Biochemist: A lone tryptophan sits in a loop of this site on a RidA family protein, which also offers acidic side chains, a methionine and exposed backbone.

The target is: MMERYDVGPRMSEMTVHNKVAYLSGQIPEDTSQDITGQTRQVLAEIDKLLALVASDRQHVLRAEVFLADIADFDGMNKAWDEWVVEGATPARATFEAKLAHAEWKVEIVITAAVP

The starting 70-residue minibinder is: GKRTVQFNARNLEQLVDSVRRRARRLKGYDPPYAESGLTTEDIFDRLLEAALAEYEAQGGTARRVEIEIQ

This is the structural model for those sequences.
């Protein structure tokens, strides 16, 4: 059985199938903040979405981080390293990409296990 | 035809979060809203008003709220 969360006209915020949650790419709400601040906002939103399905940051399987500018790698990691749990870090890849809106410094795509 | 959006939440705080997420998505990716003069906050306020009305109409205990949008 597949479930959809926060269904909109063009996209759903999260889908779940076979105990795996797939999140839409998460972006910062307040884009006036620097890369570390924008990343903290994105990670906090991910926590909220995972909580909807009784998952959490320890159950993240795959993380794909897209940076508007790869020079922001260290600033993103400052927020990331605060967020991850020792011994339960996800499989992560980081890329540079032109994002859908110029003010976004980061977008993160998460796949997580649903316990 | 009618267009709808669906919010999944276990409580009021989660409903507000869901509405805020949807407002951002509409402004960011939905041409009627993205090409309008409405800000994300304008969209959020309109969605929240309708979502709360539906939530209350269902006794304030619904885990899924659906509303019509433009």
């Amino acid at each position: 059985m597949m479930e959809r969360y926060d269904v909109g006209p063009r996209m759903s915020e999260m889908t779940v199938h076979n105990k795996v949650a797939y999140l839409s790419g998460q972006i910062p709400e307040d884009t006036s903040q620097d890369i570390t601040g924008q990343t903290r906002q994105v990670l906090a939103e991910i926590d909220k979405l995972l909580a909807l399905v009784a998952s959490d940051r320890q159950h993240v399987l795959r993380a794909e981080v897209f940076l508007a500018d790869i020079a922001d790698f260290d600033g993103m990691n400052k927020a990331w390293d605060e967020w991850v749990v020792e011994g339960a870090t996800p499989a992560r890849a980081t890329f540079e990409a032109k994002l859908a809106h110029a003010e976004w410094k980061v977008e993160i795509v998460i796949t997580a296990a649903v316990p | 035809g009618k267009r709808t959006v669906q919010f999944n939440a276990r409580n009021l705080e989660q409903l507000v979060d869901s509405v805020r997420r949807r407002a951002r998505r509409l402004k960011g990716y939905d041409p009627p809203y993205a090409e309008s003069g409405l800000t994300t906050e304008d969209i959020f306020d309109r969605l929240l008003e309708a979502a709360l009305a539906e939530y209350e109409a269902q006794g304030g205990t619904a885990r899924r709220v659906e509303i019509e949008i433009q």

Structural biologist: Every structure and every shift in binding here is computed, with no measurement to confirm it. The binder meets the target mainly through its first strand and first helix. I'll mark target residues with "target"; all others are the binder's.

Biochemist: Take R3H+R25I+Y29N. Loop residue R3 grazes target P9. In the first helix, R25 pairs with target E13 and touches target M11 and G25, while Y29 meets target R10, M11, A100 and W104. How does predicted binding compare with the start?

Structural biologist: It is predicted to be worse, so the start stays. The mutant has no reliable placement, but it plausibly misses the salt bridge and aromatic packing.

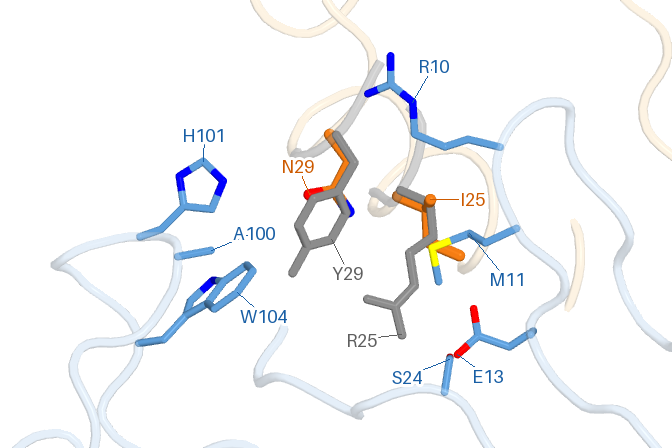
R25I+Y29N near target M11, E13 and W104, with old side chains gray, new ones orange and target residues blue. These views use one predicted model apiece and draw its polar contacts as dashes; some don't hold up in repeat predictions, and the text doesn't count them.

Biochemist: S18 in that helix hydrogen-bonds to target D6, and P31 in the second helix brushes target R10. Would I regret ordering S18R+P31Y?

Structural biologist: Probably; predicted binding gets worse. Where it sits is uncertain, though arginine may be too bulky for the serine's place.

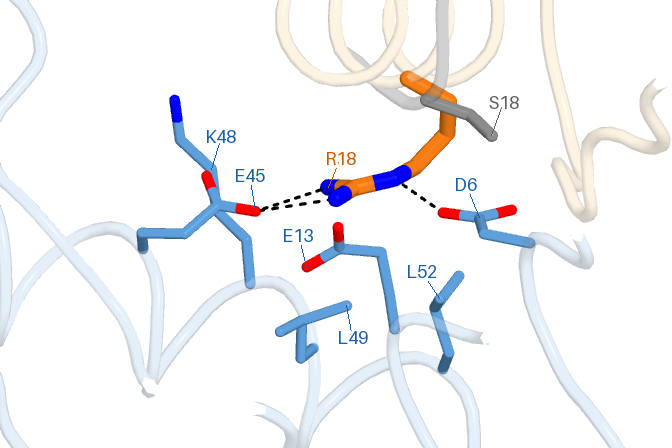
S18R near target D6, E45 and L49.

Biochemist: G28, late in the first helix, makes a backbone hydrogen bond to target H101; T40, in the third, has no lasting contact. Is G28L+T40V expected to hold on as well?

Structural biologist: Yes, and even better in the prediction, making it the best design so far. L28 rests against target W104, although Y29 loses that contact. V40 stays uninvolved, so I suspect leucine covering the tryptophan helps, but neither mutation is isolated.

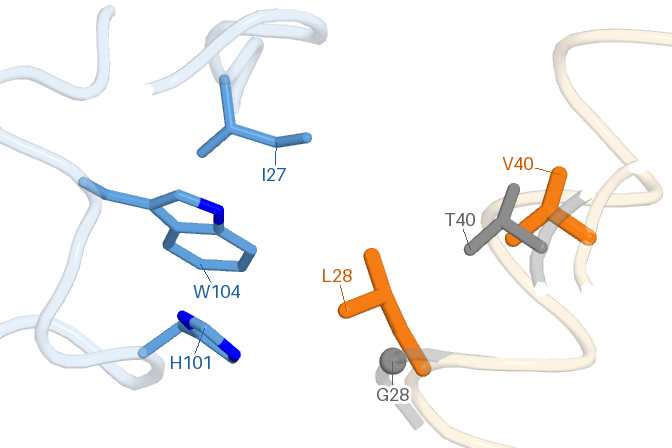
G28L+T40V, with target I27, H101 and W104.

Biochemist: Building on that, Q6M+Y29P. Strand residue Q6 pairs backbones with target V7; Y29 bonds through its backbone to target R10 and lies against target M11. How does it compare?

Structural biologist: Modelled binding is worse. M6 keeps the strand contacts and P29 the backbone bond, but the packing on target M11 goes. That loss, or proline straining the helix, may be responsible.

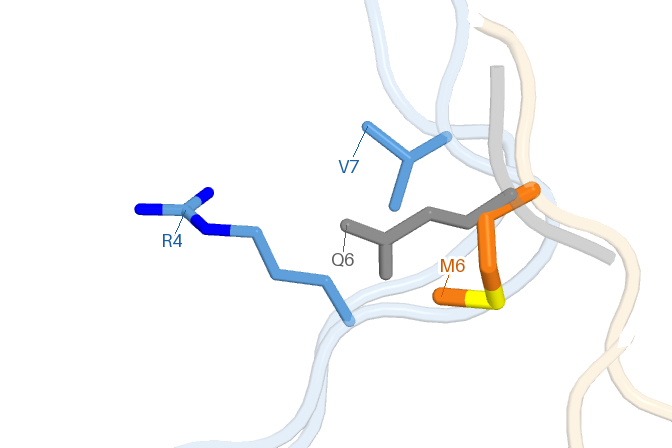
Q6M beside target R4 and V7.

Biochemist: Would I regret R20K+Y29S+I69Y? Helix residue R20 sits near the like charge of target K48, Y29 covers target M11, and loop residue I69 leans on target P9.

Structural biologist: Probably; computed binding drops. K20 gains a salt bridge to target E29, but S29 leaves target M11 and Y69 only skims target P9. Lost nonpolar packing seems to outweigh the new charge pair.

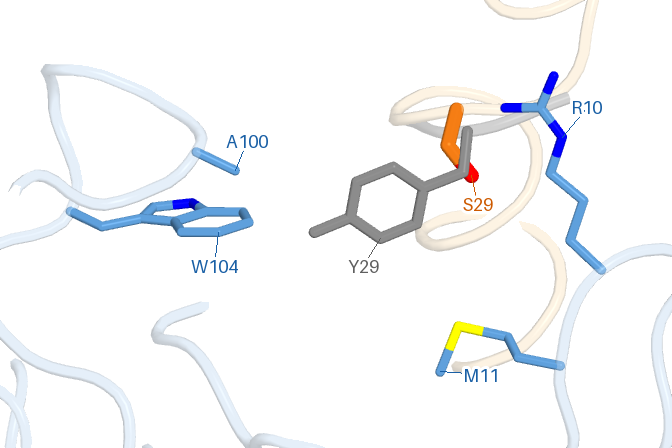
Y29S near target R10 and M11.

Biochemist: In R20H+R24Q+R25E, R20 neighbors target K48, R24 touches target P28 and E29, and R25 bridges to target E13. Does it still hold on as well?

Structural biologist: No, it is predicted to hold far less well, with no dependable arrangement. Removing these arginines and putting glutamate near target E13 likely turns attraction into repulsion.

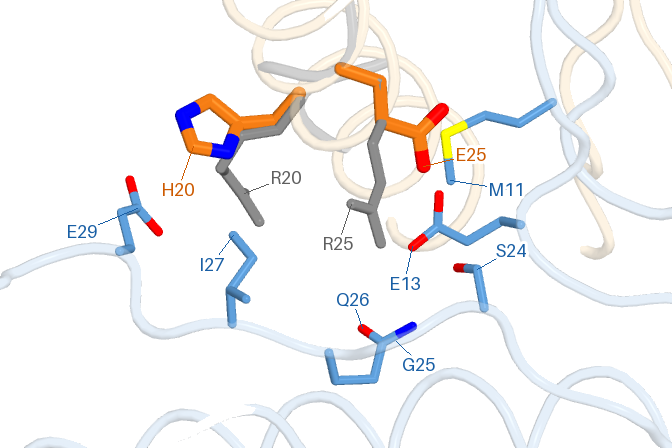
R25E+R20H laid onto the earlier design's pose, near target M11, E13 and E29.

Biochemist: How about R21Y+R25A+I69V? Mid-helix R21 forms salt bridges with target D6 and E45, R25 with target E13, and I69 contacts target P9.

Structural biologist: Predicted binding is far worse than for the best design so far. The geometry is unresolved, but those acidic residues presumably lose their partners.

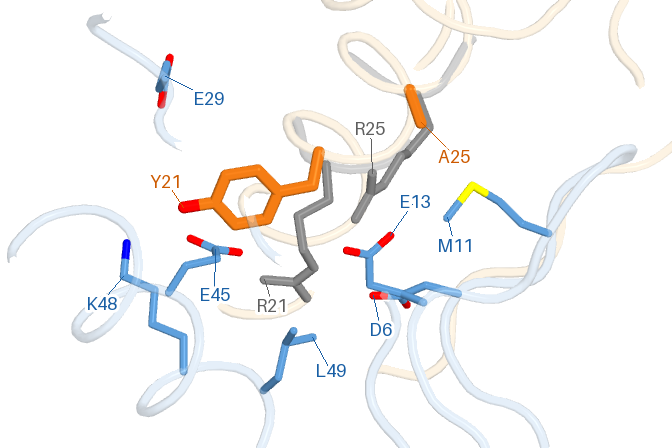
R21Y+R25A laid onto the earlier design's pose, near target D6, E13 and E45.

Biochemist: Strand residue F7 grazes target D6, and L28 covers target W104. Is F7H+L28Y an order I'd regret?

Structural biologist: Not really; predicted binding is about the same, and it isn't carried forward. H7 still only grazes, while Y28 reaches target I27, H101 and W104. R25 loses its bond to target S24, so gains and losses may cancel.

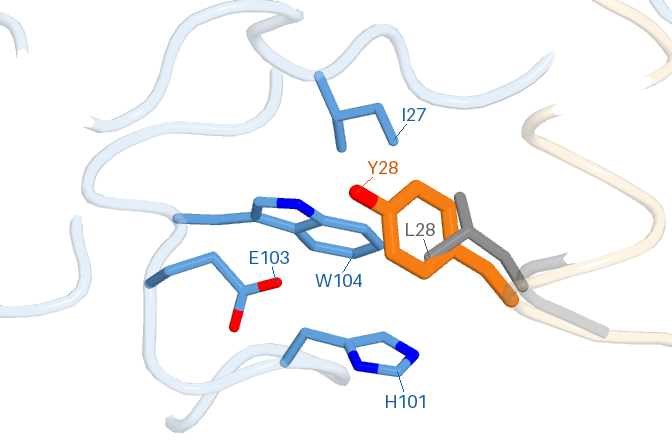
L28Y near target I27, H101 and W104.

Biochemist: On the first helix, R22 hydrogen-bonds to the backbone of target D6 and M11, and L26 rests on target P9. P31 brushes target R10. Does R22E+L26Q+P31I keep its hold?

Structural biologist: No, its computed hold is far weaker, and no clear placement emerges. Glutamate near an acidic patch and a polar group against proline could both hurt.

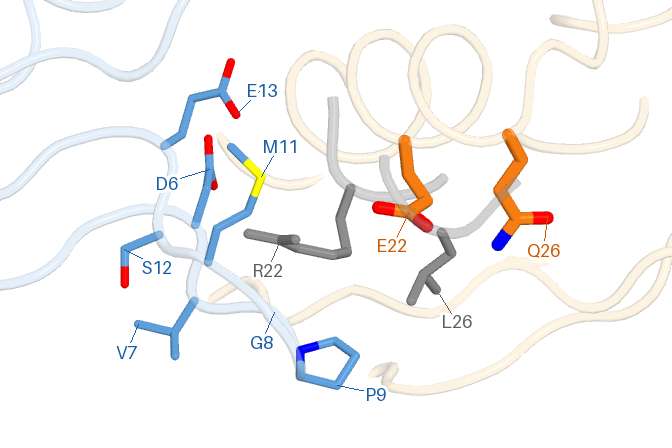
R22E+L26Q near target D6, P9 and E13.

Biochemist: N8 on the strand, S18 and R22 all hydrogen-bond to target D6, and N8 also touches target Y5. How does N8Y+S18Y+R22N compare?

Structural biologist: It is predicted to bind far worse. Its contacts can't be trusted, but the tyrosines may crowd the polar network around target D6.

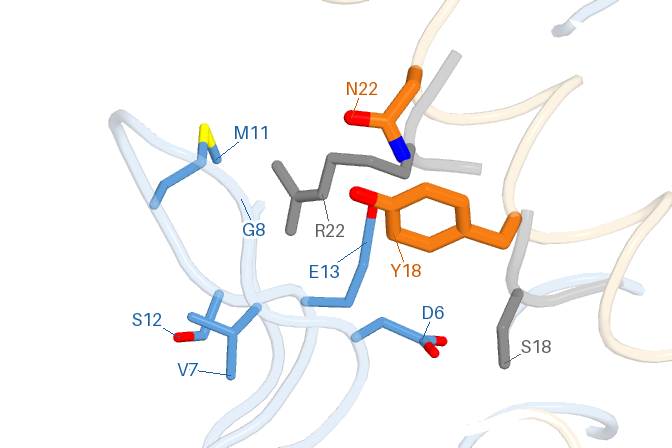
R22N+S18Y near target D6, G8 and M11.

Biochemist: Would I regret D17Y+R21H? Helix residue D17 pairs with target K48, and R21 with target D6 and E45.

Structural biologist: Probably; expected binding falls steeply, with no settled orientation. Tyrosine is neutral, and histidine short and mostly uncharged, so the salt bridges probably disappear.

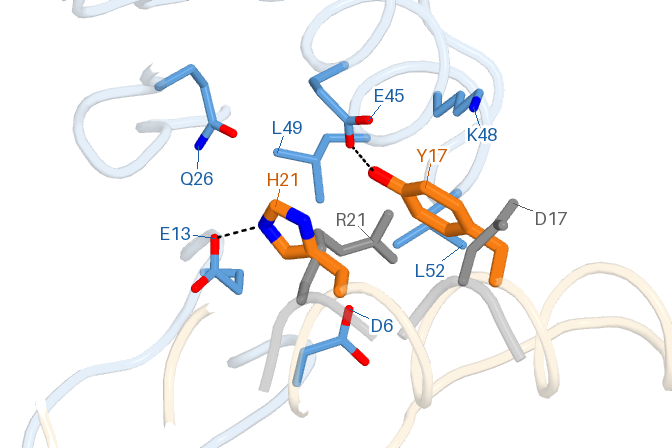
R21H+D17Y near target D6, E45 and K48.

Biochemist: Loop residue R10 bonds to the backbone of target L52, R21 bridges the target's acids, and L28 meets target W104. Does R10K+R21A+L28M hold on as before?

Structural biologist: No, far less well by prediction, and it can't be placed reliably. R21A is the least conservative mutation and my main suspect, though it isn't tested alone.

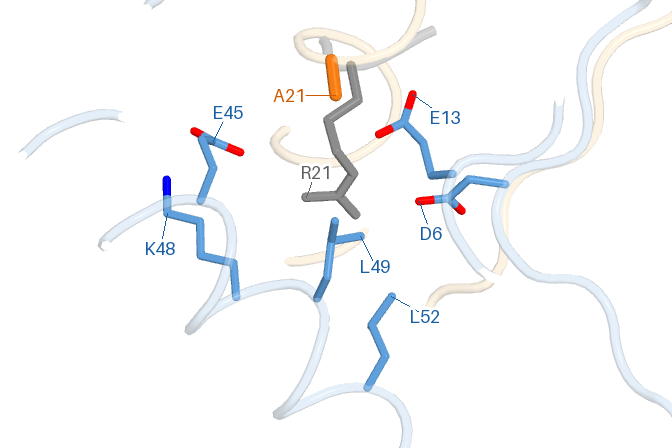
R21A near target D6, E13 and E45.

Biochemist: D17 pairs with target K48, and R22 lies on target G8 besides bonding to nearby backbone. Following D17E+R22Y, how does the binder compare?

Structural biologist: Computed binding is worse. E17 keeps the salt bridge and Y22 the contact with target G8, but the hydrogen bonds from position 22 go, as do those between N8 and target D6. A rigid ring may fit this loop too poorly to compensate.

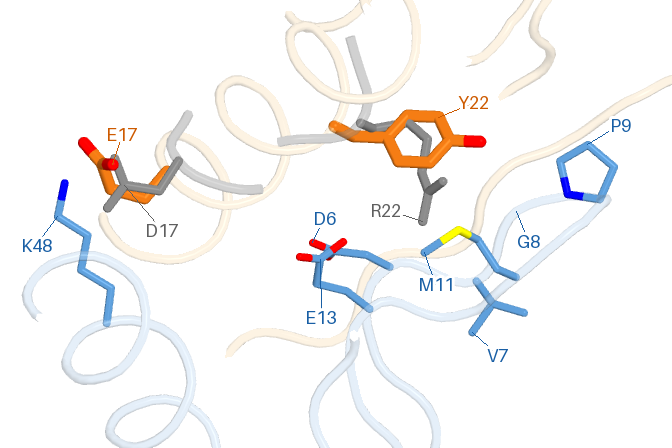
R22Y+D17E near target D6, G8 and K48.

Biochemist: Would I regret Q14E+R22M+Y29L? Q14, early in the helix, touches target L52, R22 bonds to the target's backbone, and Y29 covers target M11.

Structural biologist: No, predicted binding improves, and this becomes the best design so far. E14 and L29 keep the old contacts, while M22 lies along target D6, V7 and G8. The hydrogen bonds from R22 and N8 vanish here too, so flexible nonpolar packing may repay what tyrosine cannot. Still, methionine's share isn't isolated.

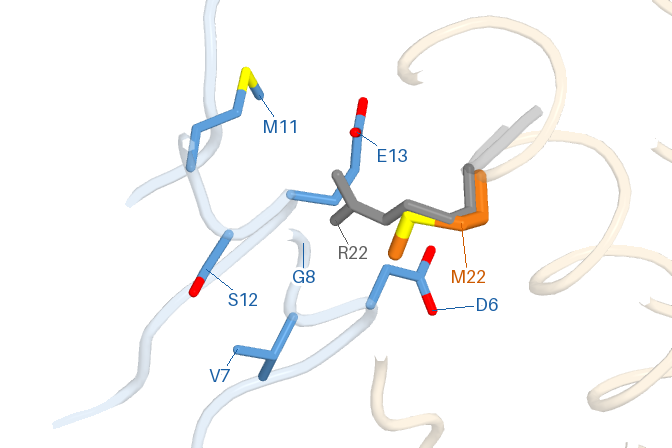
R22M beside target D6, V7 and G8.

Biochemist: From there, A9F+E14Q+L29Y. Loop residue A9 has no persistent contact, E14 touches target L52, and L29 meets target R10 and M11. Does it hold on as well?

Structural biologist: Yes, even better as modelled, so it takes over as the best design so far. The restored Q14 and Y29 keep those contacts, and F9 just reaches target L52. N8 gains a bond to the backbone of target R4, and R21 packs against target E45. These small shifts don't reveal which mutation helps.

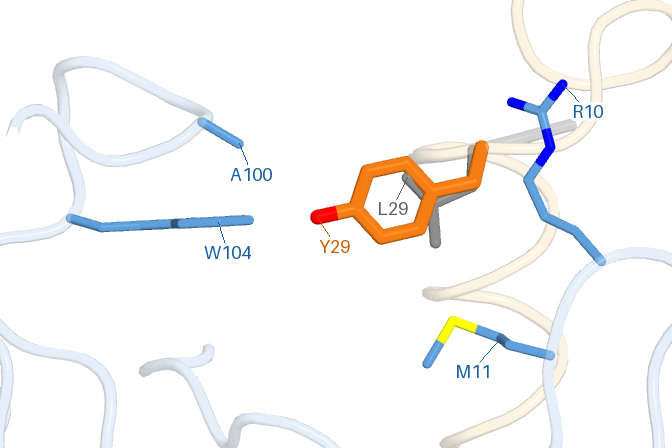
L29Y near target R10, M11 and W104.

Biochemist: Q6 pairs with target V7, while R21 bridges target D6 and E45 and lies against target E13 and L49. How does Q6N+R21N compare?

Structural biologist: It is predicted to bind far worse. N6 preserves the strand contacts, whereas N21 hardly reaches target E45. That suggests position 21 needs arginine's length and charge, consistent with the tyrosine, histidine and alanine mutants.

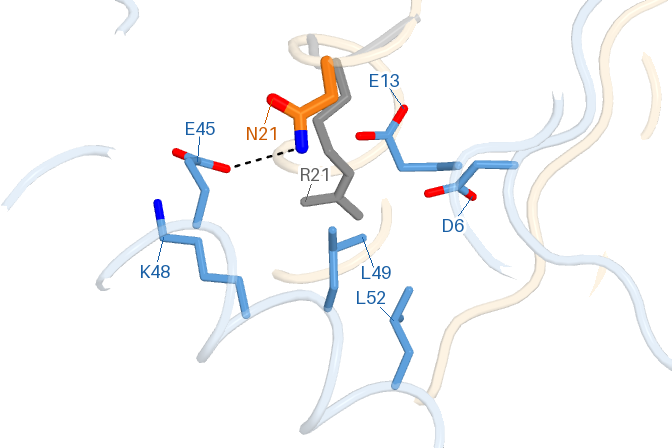
R21N near target D6, E45 and L49.

Biochemist: Q14 rests on target L52, and S18 hydrogen-bonds to target D6. Would I regret ordering Q14M+S18Q?

Structural biologist: Probably; predicted binding gets far worse. Both contacts survive, so they don't explain the drop. Q18 also presses on target D6, R21 loses its packing on target E45, and D17 approaches that same acid. A larger residue at 18 may disturb the charge network, which would fit the arginine and tyrosine mutants too.

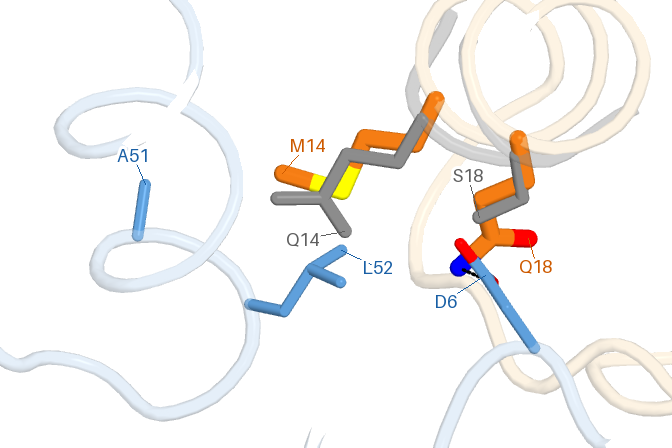
S18Q+Q14M near target D6, A51 and L52.

Biochemist: Which design comes out best overall?

Structural biologist: The one carrying A9F+R22M+G28L+T40V, predicted to bind far better than the start, with a confidently modelled interface.

Its sequence is: GKRTVQFNFRNLEQLVDSVRRMARRLKLYDPPYAESGLTVEDIFDRLLEAALAEYEAQGGTARRVEIEIQ

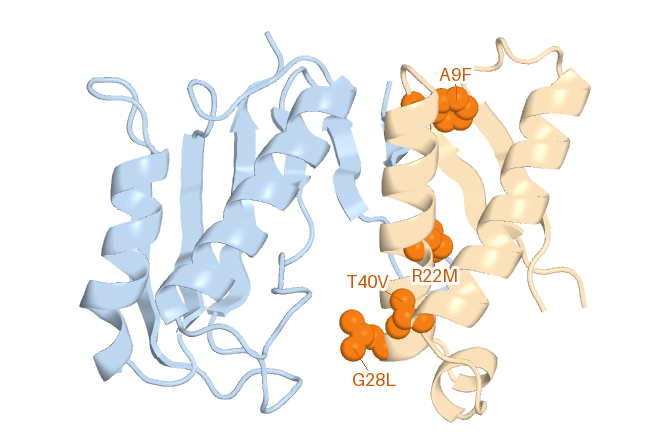
The final complex, with the target pale blue, the binder pale orange and side chains that differ from the start as orange spheres.

Biochemist: So what does this target want from a binder?

Structural biologist: The predictions favor a helix with arginines at 21 and 25 facing target D6, E13 and E45, and a small serine at 18. Around that charged center they favor nonpolar packing: methionine at 22 along target D6 to G8, L26 and I69 on target P9, leucine or tyrosine at 28 on target W104, and tyrosine or leucine at 29 on target M11. Position 6 pairs with target V7 through its backbone, with each side chain tried.

They disfavor replacing the central arginines, acids at 22 or 25, bulk at 18, and residues at 29 that leave target M11 uncovered. Since every mutant combines mutations, each single-position preference remains an inference.